# Designing a nanobody against a CRM domain protein

The target is a CRM domain-containing protein from Methanobacteriales: MKVIKRKKELMRKSLTAVTVNIGKRGITNNLINEIKRQLKAKKVIKIRFAKTISTRKNEYLEEIIRKTGASLVDLRGNTAVLFKNKN

The starting nanobody is: QVQLVESGGGSVQAGGSLRLSCVASGDTDNIQLVGWFRQAPGKEREGVAALDTVFVEAYYADSVKGRFTVSLDNAKNTVYLQMNSLKPEDTALYYCAARLLSTGGIFSPERYKYWGQGTQVTVSA

Predicted complex (target, then binder):
Amino acid sequence: MKVIKRKKELMRKSLTAVTVNIGKRGITNNLINEIKRQLKAKKVIKIRFAKTISTRKNEYLEEIIRKTGASLVDLRGNTAVLFKNKN
Amino acid sequence: QVQLVESGGGSVQAGGSLRLSCVASGDTDNIQLVGWFRQAPGKEREGVAALDTVFVEAYYADSVKGRFTVSLDNAKNTVYLQMNSLKPEDTALYYCAARLLSTGGIFSPERYKYWGQGTQVTVSA
């Protein structure tokens, strides 16, 4: 599986990836569209969950994955790294 | 919507081997963790093995380490459970299950969204 070899590469790429912040307003259609656009262009994006919603971050993360088709690369604290291969 | 279909169950004598298959279909791009669970009569469902299908990382319950191996055939959307050195206490109904997140509770059945109908494994003394 070539994804294992790419995990370290994806983490390096995440250092310069765009970060999208999620706060009390949760997940909007505009947010999902922005995430899709970034994943299509660069394959990697960071999602930062506000501390006030940190207990719900798994719920929000599942919704994002379901709506975007991304895979979870890493979740540390309140920041997730997502990846989607082409298309 | 993801559908999971197990196969490969059967009866063997202790010391024997079986390979279970879990074929996934539907919206499989969203799943990242496939787990194998088992349930013997009168017992709670317990996790046996799991595979992160994106990074191909395997996890095993202590009771099966060294005897069971989980693997992926990505071309067939199939996860295998190779069971070697089978013991009578491995007798159970075996399920495959799938979930979107790979974080936490790898062997917690309540965290798995999609389930197969199960395949019976019977190991005679």

The site combines helical target residues (Lys7, Leu10, Asn58, Leu61, Glu62, Ile65, Arg66), strand residues (Ser71, Leu72, Val73, Leu75) and Gly69 in a loop. The nanobody approaches mainly through its three binding loops, CDR1, CDR2 and CDR3. Numbering is sequential along each chain rather than by antibody convention.

All structures, and all judgments of whether binding rises, falls or holds, are computed rather than measured. Each step mutates the parent sequence, the best design so far.

## Step 1: A58T + S102P

With A58T + S102P, predicted binding improves. In CDR3, Ser102 only grazes target Leu72, whereas proline packs against it, offering a nonpolar ring that may also stiffen the loop. Position 58 in CDR2 makes no lasting contact before or after. The gain comes despite lost packing on target Met1, Ile4 and Leu75, and cannot be assigned to either mutation alone. Both enter the parent sequence.

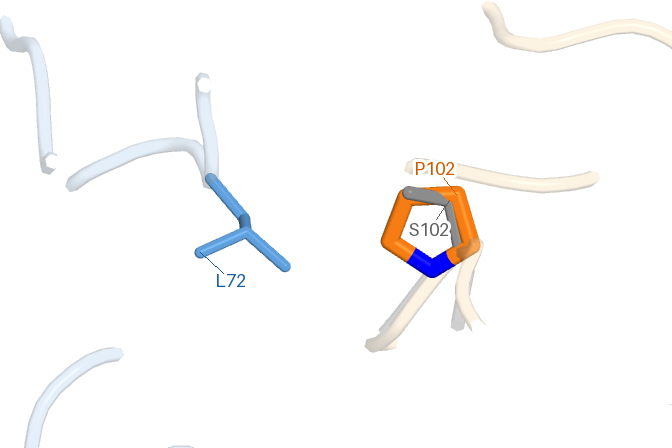
S102P beside target Leu72, with the old side chain gray, the new one orange and target residues blue. In every panel, a dashed line is a polar contact in that particular model; the discussion ignores those that don't recur across predictions.

## Step 2: N30I + Q32W

In the presence of N30I + Q32W, modelled binding appears diminished. In CDR1, Ile30 turns a glancing contact into packing on target Ile65 and Gly69. Trp32 packs on target Leu72 and Val73 but lacks glutamine's hydrogen bond to the Leu72 backbone. The nanobody shifts, gaining polar contacts elsewhere while CDR2 loses target Ser71, Leu10 and Val73, apparently a poor exchange. The pair is dropped.

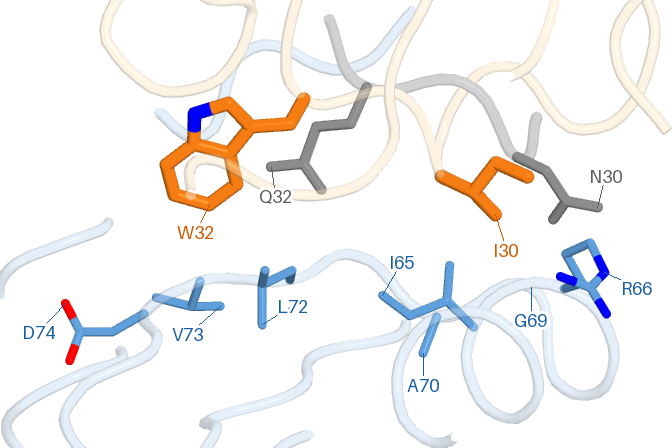
N30I + Q32W near target Ile65, Gly69, Leu72 and Val73.

## Step 3: Q32L + V56L

Under Q32L + V56L, predicted binding is far worse. Leucine cannot reproduce the hydrogen bond from binder Gln32 to the target backbone, and the second mutation enlarges a CDR2 side chain that rests on target Val3. No reliable arrangement of the complex emerges, so the new contacts cannot be read. Neither is kept.

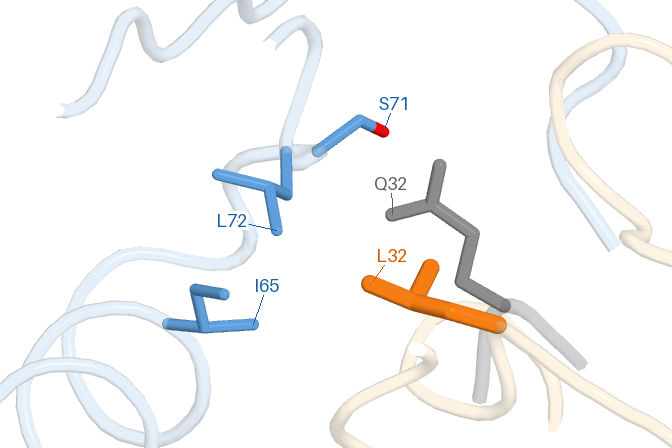
Q32L near target Ile65, Ser71 and Leu72.

## Step 4: F55W

For F55W, the computed verdict is weaker binding. Phe55 in CDR2 lies against target Val3, Lys7, Leu10 and Val73. Tryptophan trades Val3 for Ile4 and adds a hydrogen bond to the target Leu72 backbone. These contacts do not explain the decline. Phenylalanine stays.

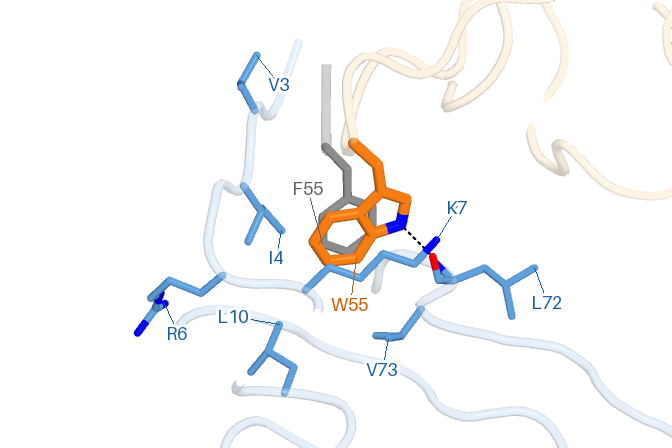
F55W among target Val3, Ile4, Lys7, Leu10, Leu72 and Val73.

## Step 5: E57A + P102V

Introducing E57A + P102V gives a steep decline in predicted binding. Alanine removes the salt bridge from Glu57 in CDR2 to target Lys7, and Val102 only brushes target Leu72, where proline packed. The nanobody moves and picks up contacts with target Met1. Either loss could be responsible, and both mutations are discarded.

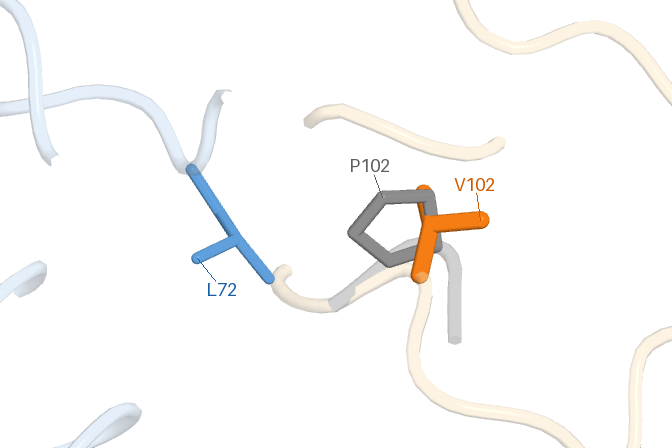
P102V beside target Leu72.

## Step 6: Q32S + L100R

With Q32S + L100R, predicted binding weakens sharply. In CDR3, Arg100 keeps leucine's packing on target Glu62 and Arg66, adds Ile65 and forms a salt bridge with Glu62, though it also brings positive charge near Arg66. Ser32, probably too short, loses the bond to the target Leu72 backbone, and CDR2 lets go of target Ser71 and Leu10. The new salt bridge does not rescue the pair, which is dropped.

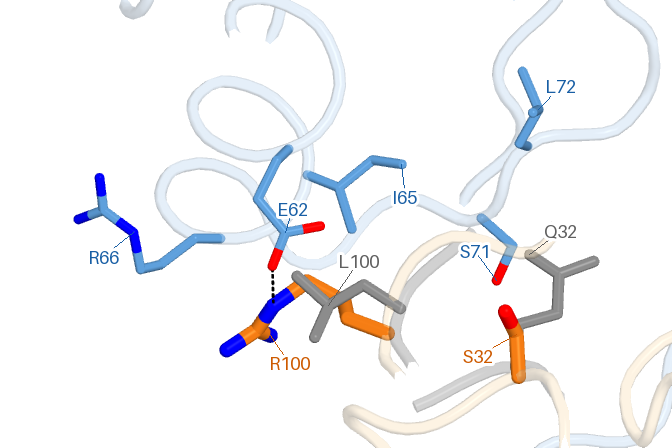
Q32S + L100R near target Glu62, Ile65, Arg66 and Leu72.

## Step 7: T103V

In the presence of T103V, modelled binding appears enhanced. Thr103 in CDR3 only skims target Asn58 and Leu72. Valine has nearly the same shape, with a methyl replacing the hydroxyl, and packs on Leu72, while binder Leu100 gains contact with target Ile65. A nonpolar group probably suits the neighboring leucine better. T103V joins the parent sequence.

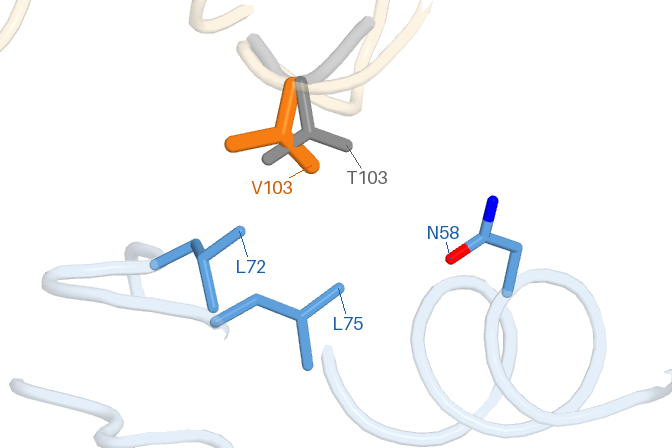
T103V near target Asn58, Leu72 and Leu75.

## Step 8: V54R + V56G

Under V54R + V56G, predicted binding is much worse. Val54 in CDR2 packs on target Ser71; arginine instead packs and hydrogen-bonds at target Ile4 and Leu72. Gly56 gives up a faint contact with target Val3. Meanwhile binder Phe55 loses target Leu10, and binder Glu57 loses its packing and salt bridge with target Lys7. The new contacts seem to cost more than they return, and the parent sequence stands.

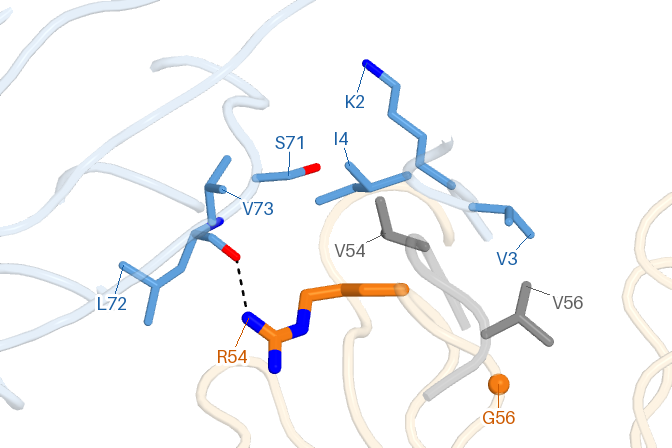
V54R + V56G near target Val3, Ile4, Ser71 and Leu72.

## Step 9: P102F

For P102F, the computed verdict is far weaker binding. Proline's packing on target Leu72 gives way to a complex that cannot be modelled with confidence. Phenylalanine is also nonpolar, so its bulk or the loss of proline's backbone constraint may be the problem. Proline stays.

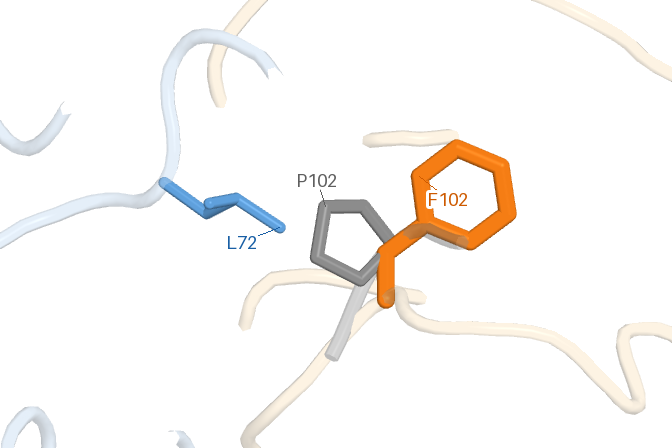
P102F beside target Leu72.

## Step 10: F55W + V103I

Introducing F55W + V103I brings a large drop in predicted binding. Trp55 retains phenylalanine's partners and adds the bond to the target Leu72 backbone, while Ile103 packs on Leu72 as valine does. Binder Glu57 stops packing on target Lys7, but so small a change hardly explains the drop. Neither mutation is kept.

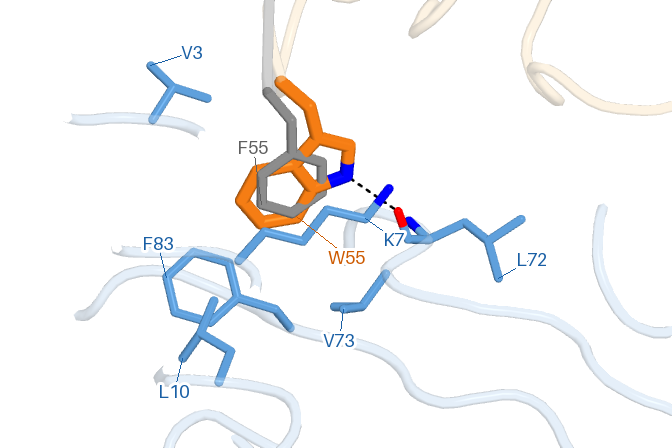
F55W near target Lys7, Leu10, Leu72 and Val73.

## Step 11: Q32V + P102F

With Q32V + P102F, predicted binding falls steeply. Both original residues engage target Leu72, Gln32 by hydrogen bonding and Pro102 by packing, and without them no dependable model forms. P102F has this effect alone, so the step says little about valine at 32. The pair is discarded.

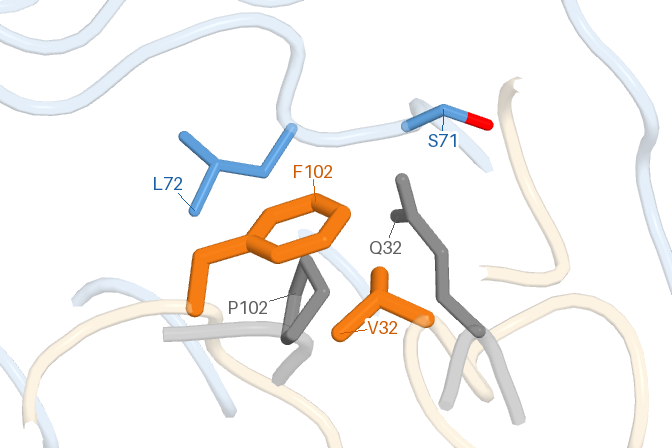
Q32V + P102F near target Ser71 and Leu72.

## Step 12: P102L

In the presence of P102L, modelled binding appears greatly diminished, and the nanobody again has no trustworthy placement. Leucine is smaller than phenylalanine, yet it too cannot stand in for proline against target Leu72. This suggests that compactness or loop shape matters more here than hydrophobicity. Proline remains.

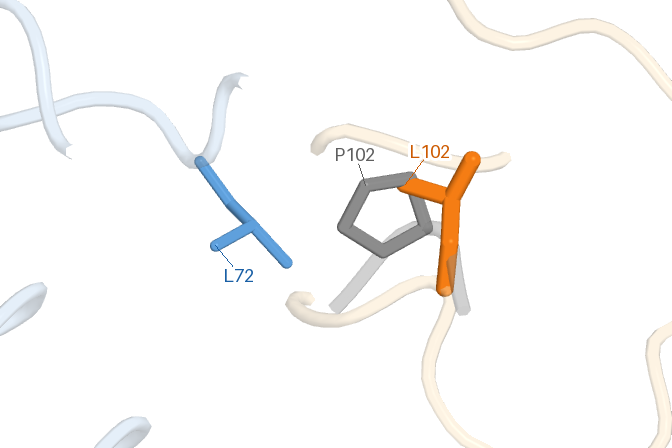
P102L beside target Leu72.

## Step 13: V56L + E57D

Under V56L + E57D, predicted binding is essentially unaffected. Leu56 packs on target Val3, which valine only grazes. The shorter Asp57 keeps the salt bridge to target Lys7 but no longer packs against it. Either acid seems workable, although the two mutations could be offsetting each other. The parent sequence is unchanged.

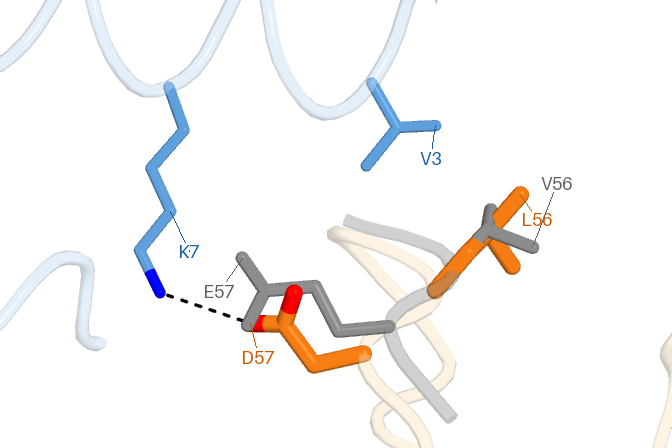
V56L + E57D beside target Val3 and Lys7.

## Step 14: F55W

For F55W, now on a parent sequence carrying Val103, the computed verdict is little difference in binding. Tryptophan again adds target Ile4 and the bond to the Leu72 backbone, while binder Leu100 loses target Glu62. The extra contacts bring no net benefit, and phenylalanine stays. As step 10 uses the same parent sequence, its drop points to V103I, alone or in combination with tryptophan.

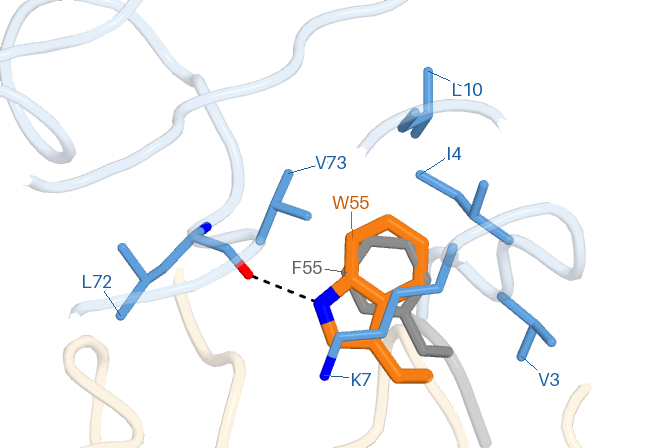
F55W among target Ile4, Lys7, Leu10, Leu72 and Val73.

## Step 15: V54S + F55W

Introducing V54S + F55W produces a severe decline in predicted binding. Ser54 leaves target Ser71 for hydrogen bonds with the backbone of target Lys2 and Ile4. Trp55 behaves as in step 14, and binder Glu57 and Leu100 lose packing on target Lys7 and Glu62, respectively. Since F55W alone is about neutral here, V54S is implicated: like arginine, serine may let CDR2 drift toward the target's N-terminus. The pair is dropped.

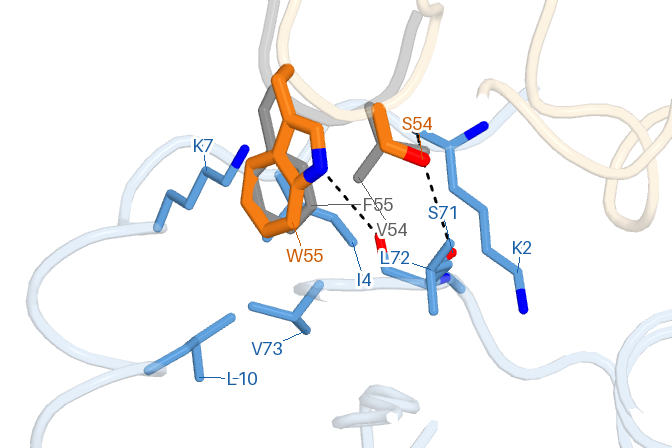
V54S + F55W near target Lys2, Ile4, Lys7, Ser71 and Leu72.

## Step 16: N30H + V56G

With N30H + V56G, predicted binding improves. Asn30 scarcely reaches target Arg66, whereas histidine packs on it and hydrogen-bonds to the backbone of target Ile65 and Arg66. These lie at the end of a helix, where free carbonyl groups can accept a donor. Gly56 makes no lasting contact. Histidine offers a plausible explanation, but it is not tested alone. Both mutations enter the parent sequence, and glycine's acceptability here casts suspicion on V54R in step 8.

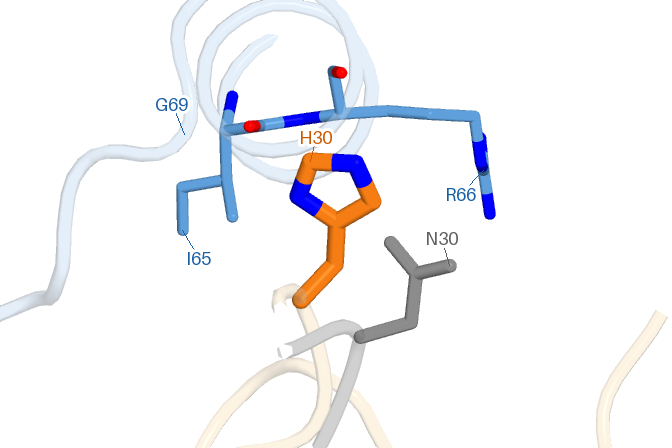
N30H near target Ile65, Arg66 and Gly69.

## Step 17: F55Y + L101N

In the presence of F55Y + L101N, modelled binding appears much diminished. Tyr55 gains a bond to the target Leu72 backbone but loses target Leu10. In CDR3, Leu101 packs on target Asn58, Leu61 and Glu62; asparagine moves to Ile65 and Leu72, and binder Pro102 and Val103 lose their hold on Leu72. Added polarity may disturb both nonpolar patches, though the two effects cannot be separated. Neither mutation is kept.

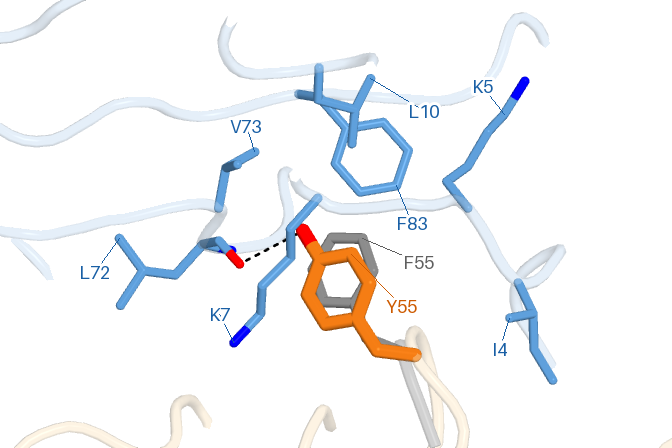
F55Y near target Lys7, Leu10, Leu72 and Val73.

## The resulting design

The best design comes from step 16 and carries N30H + V56G + A58T + S102P + T103V. It is predicted to bind far better than the starting nanobody, with a confidently modelled interface.

Its sequence is: QVQLVESGGGSVQAGGSLRLSCVASGDTDHIQLVGWFRQAPGKEREGVAALDTVFGETYYADSVKGRFTVSLDNAKNTVYLQMNSLKPEDTALYYCAARLLPVGGIFSPERYKYWGQGTQVTVSA

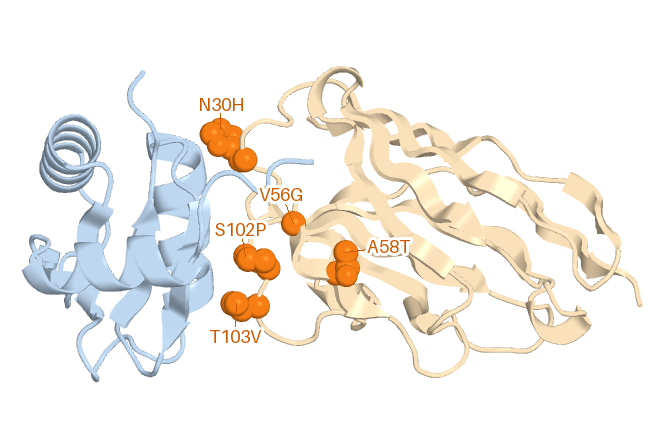
The whole final complex, with the target pale blue, the binder pale orange and side chains that differ from the start as orange spheres.

## What this target wants from a binder

The predictions favor compact nonpolar side chains against target Leu72, specifically proline at binder position 102 and valine at 103. Beside them, binder Leu100 and Leu101 cover the target helix from Asn58 to Arg66. In CDR1, the favored residues hydrogen-bond to the target backbone: Gln32 at Leu72, and His30 at Ile65 and Arg66. Every variant replacing Gln32 fares worse, although each carries a second mutation.

In CDR2, the models favor valine at 54 against target Ser71, phenylalanine at 55 against target Lys7, Leu10 and Val73, and an acid at 57 to pair with Lys7. Binder position 56 appears permissive.

The predictions argue against bulkier residues at binder position 102 and probably 103, and against polar replacements at 54. Designs with arginine at 100 or asparagine at 101 also fare poorly, and tryptophan at 55 is neutral at best. Extra contacts with the target's N-terminal residues bring no predicted gain, and often accompany losses at the center of the site.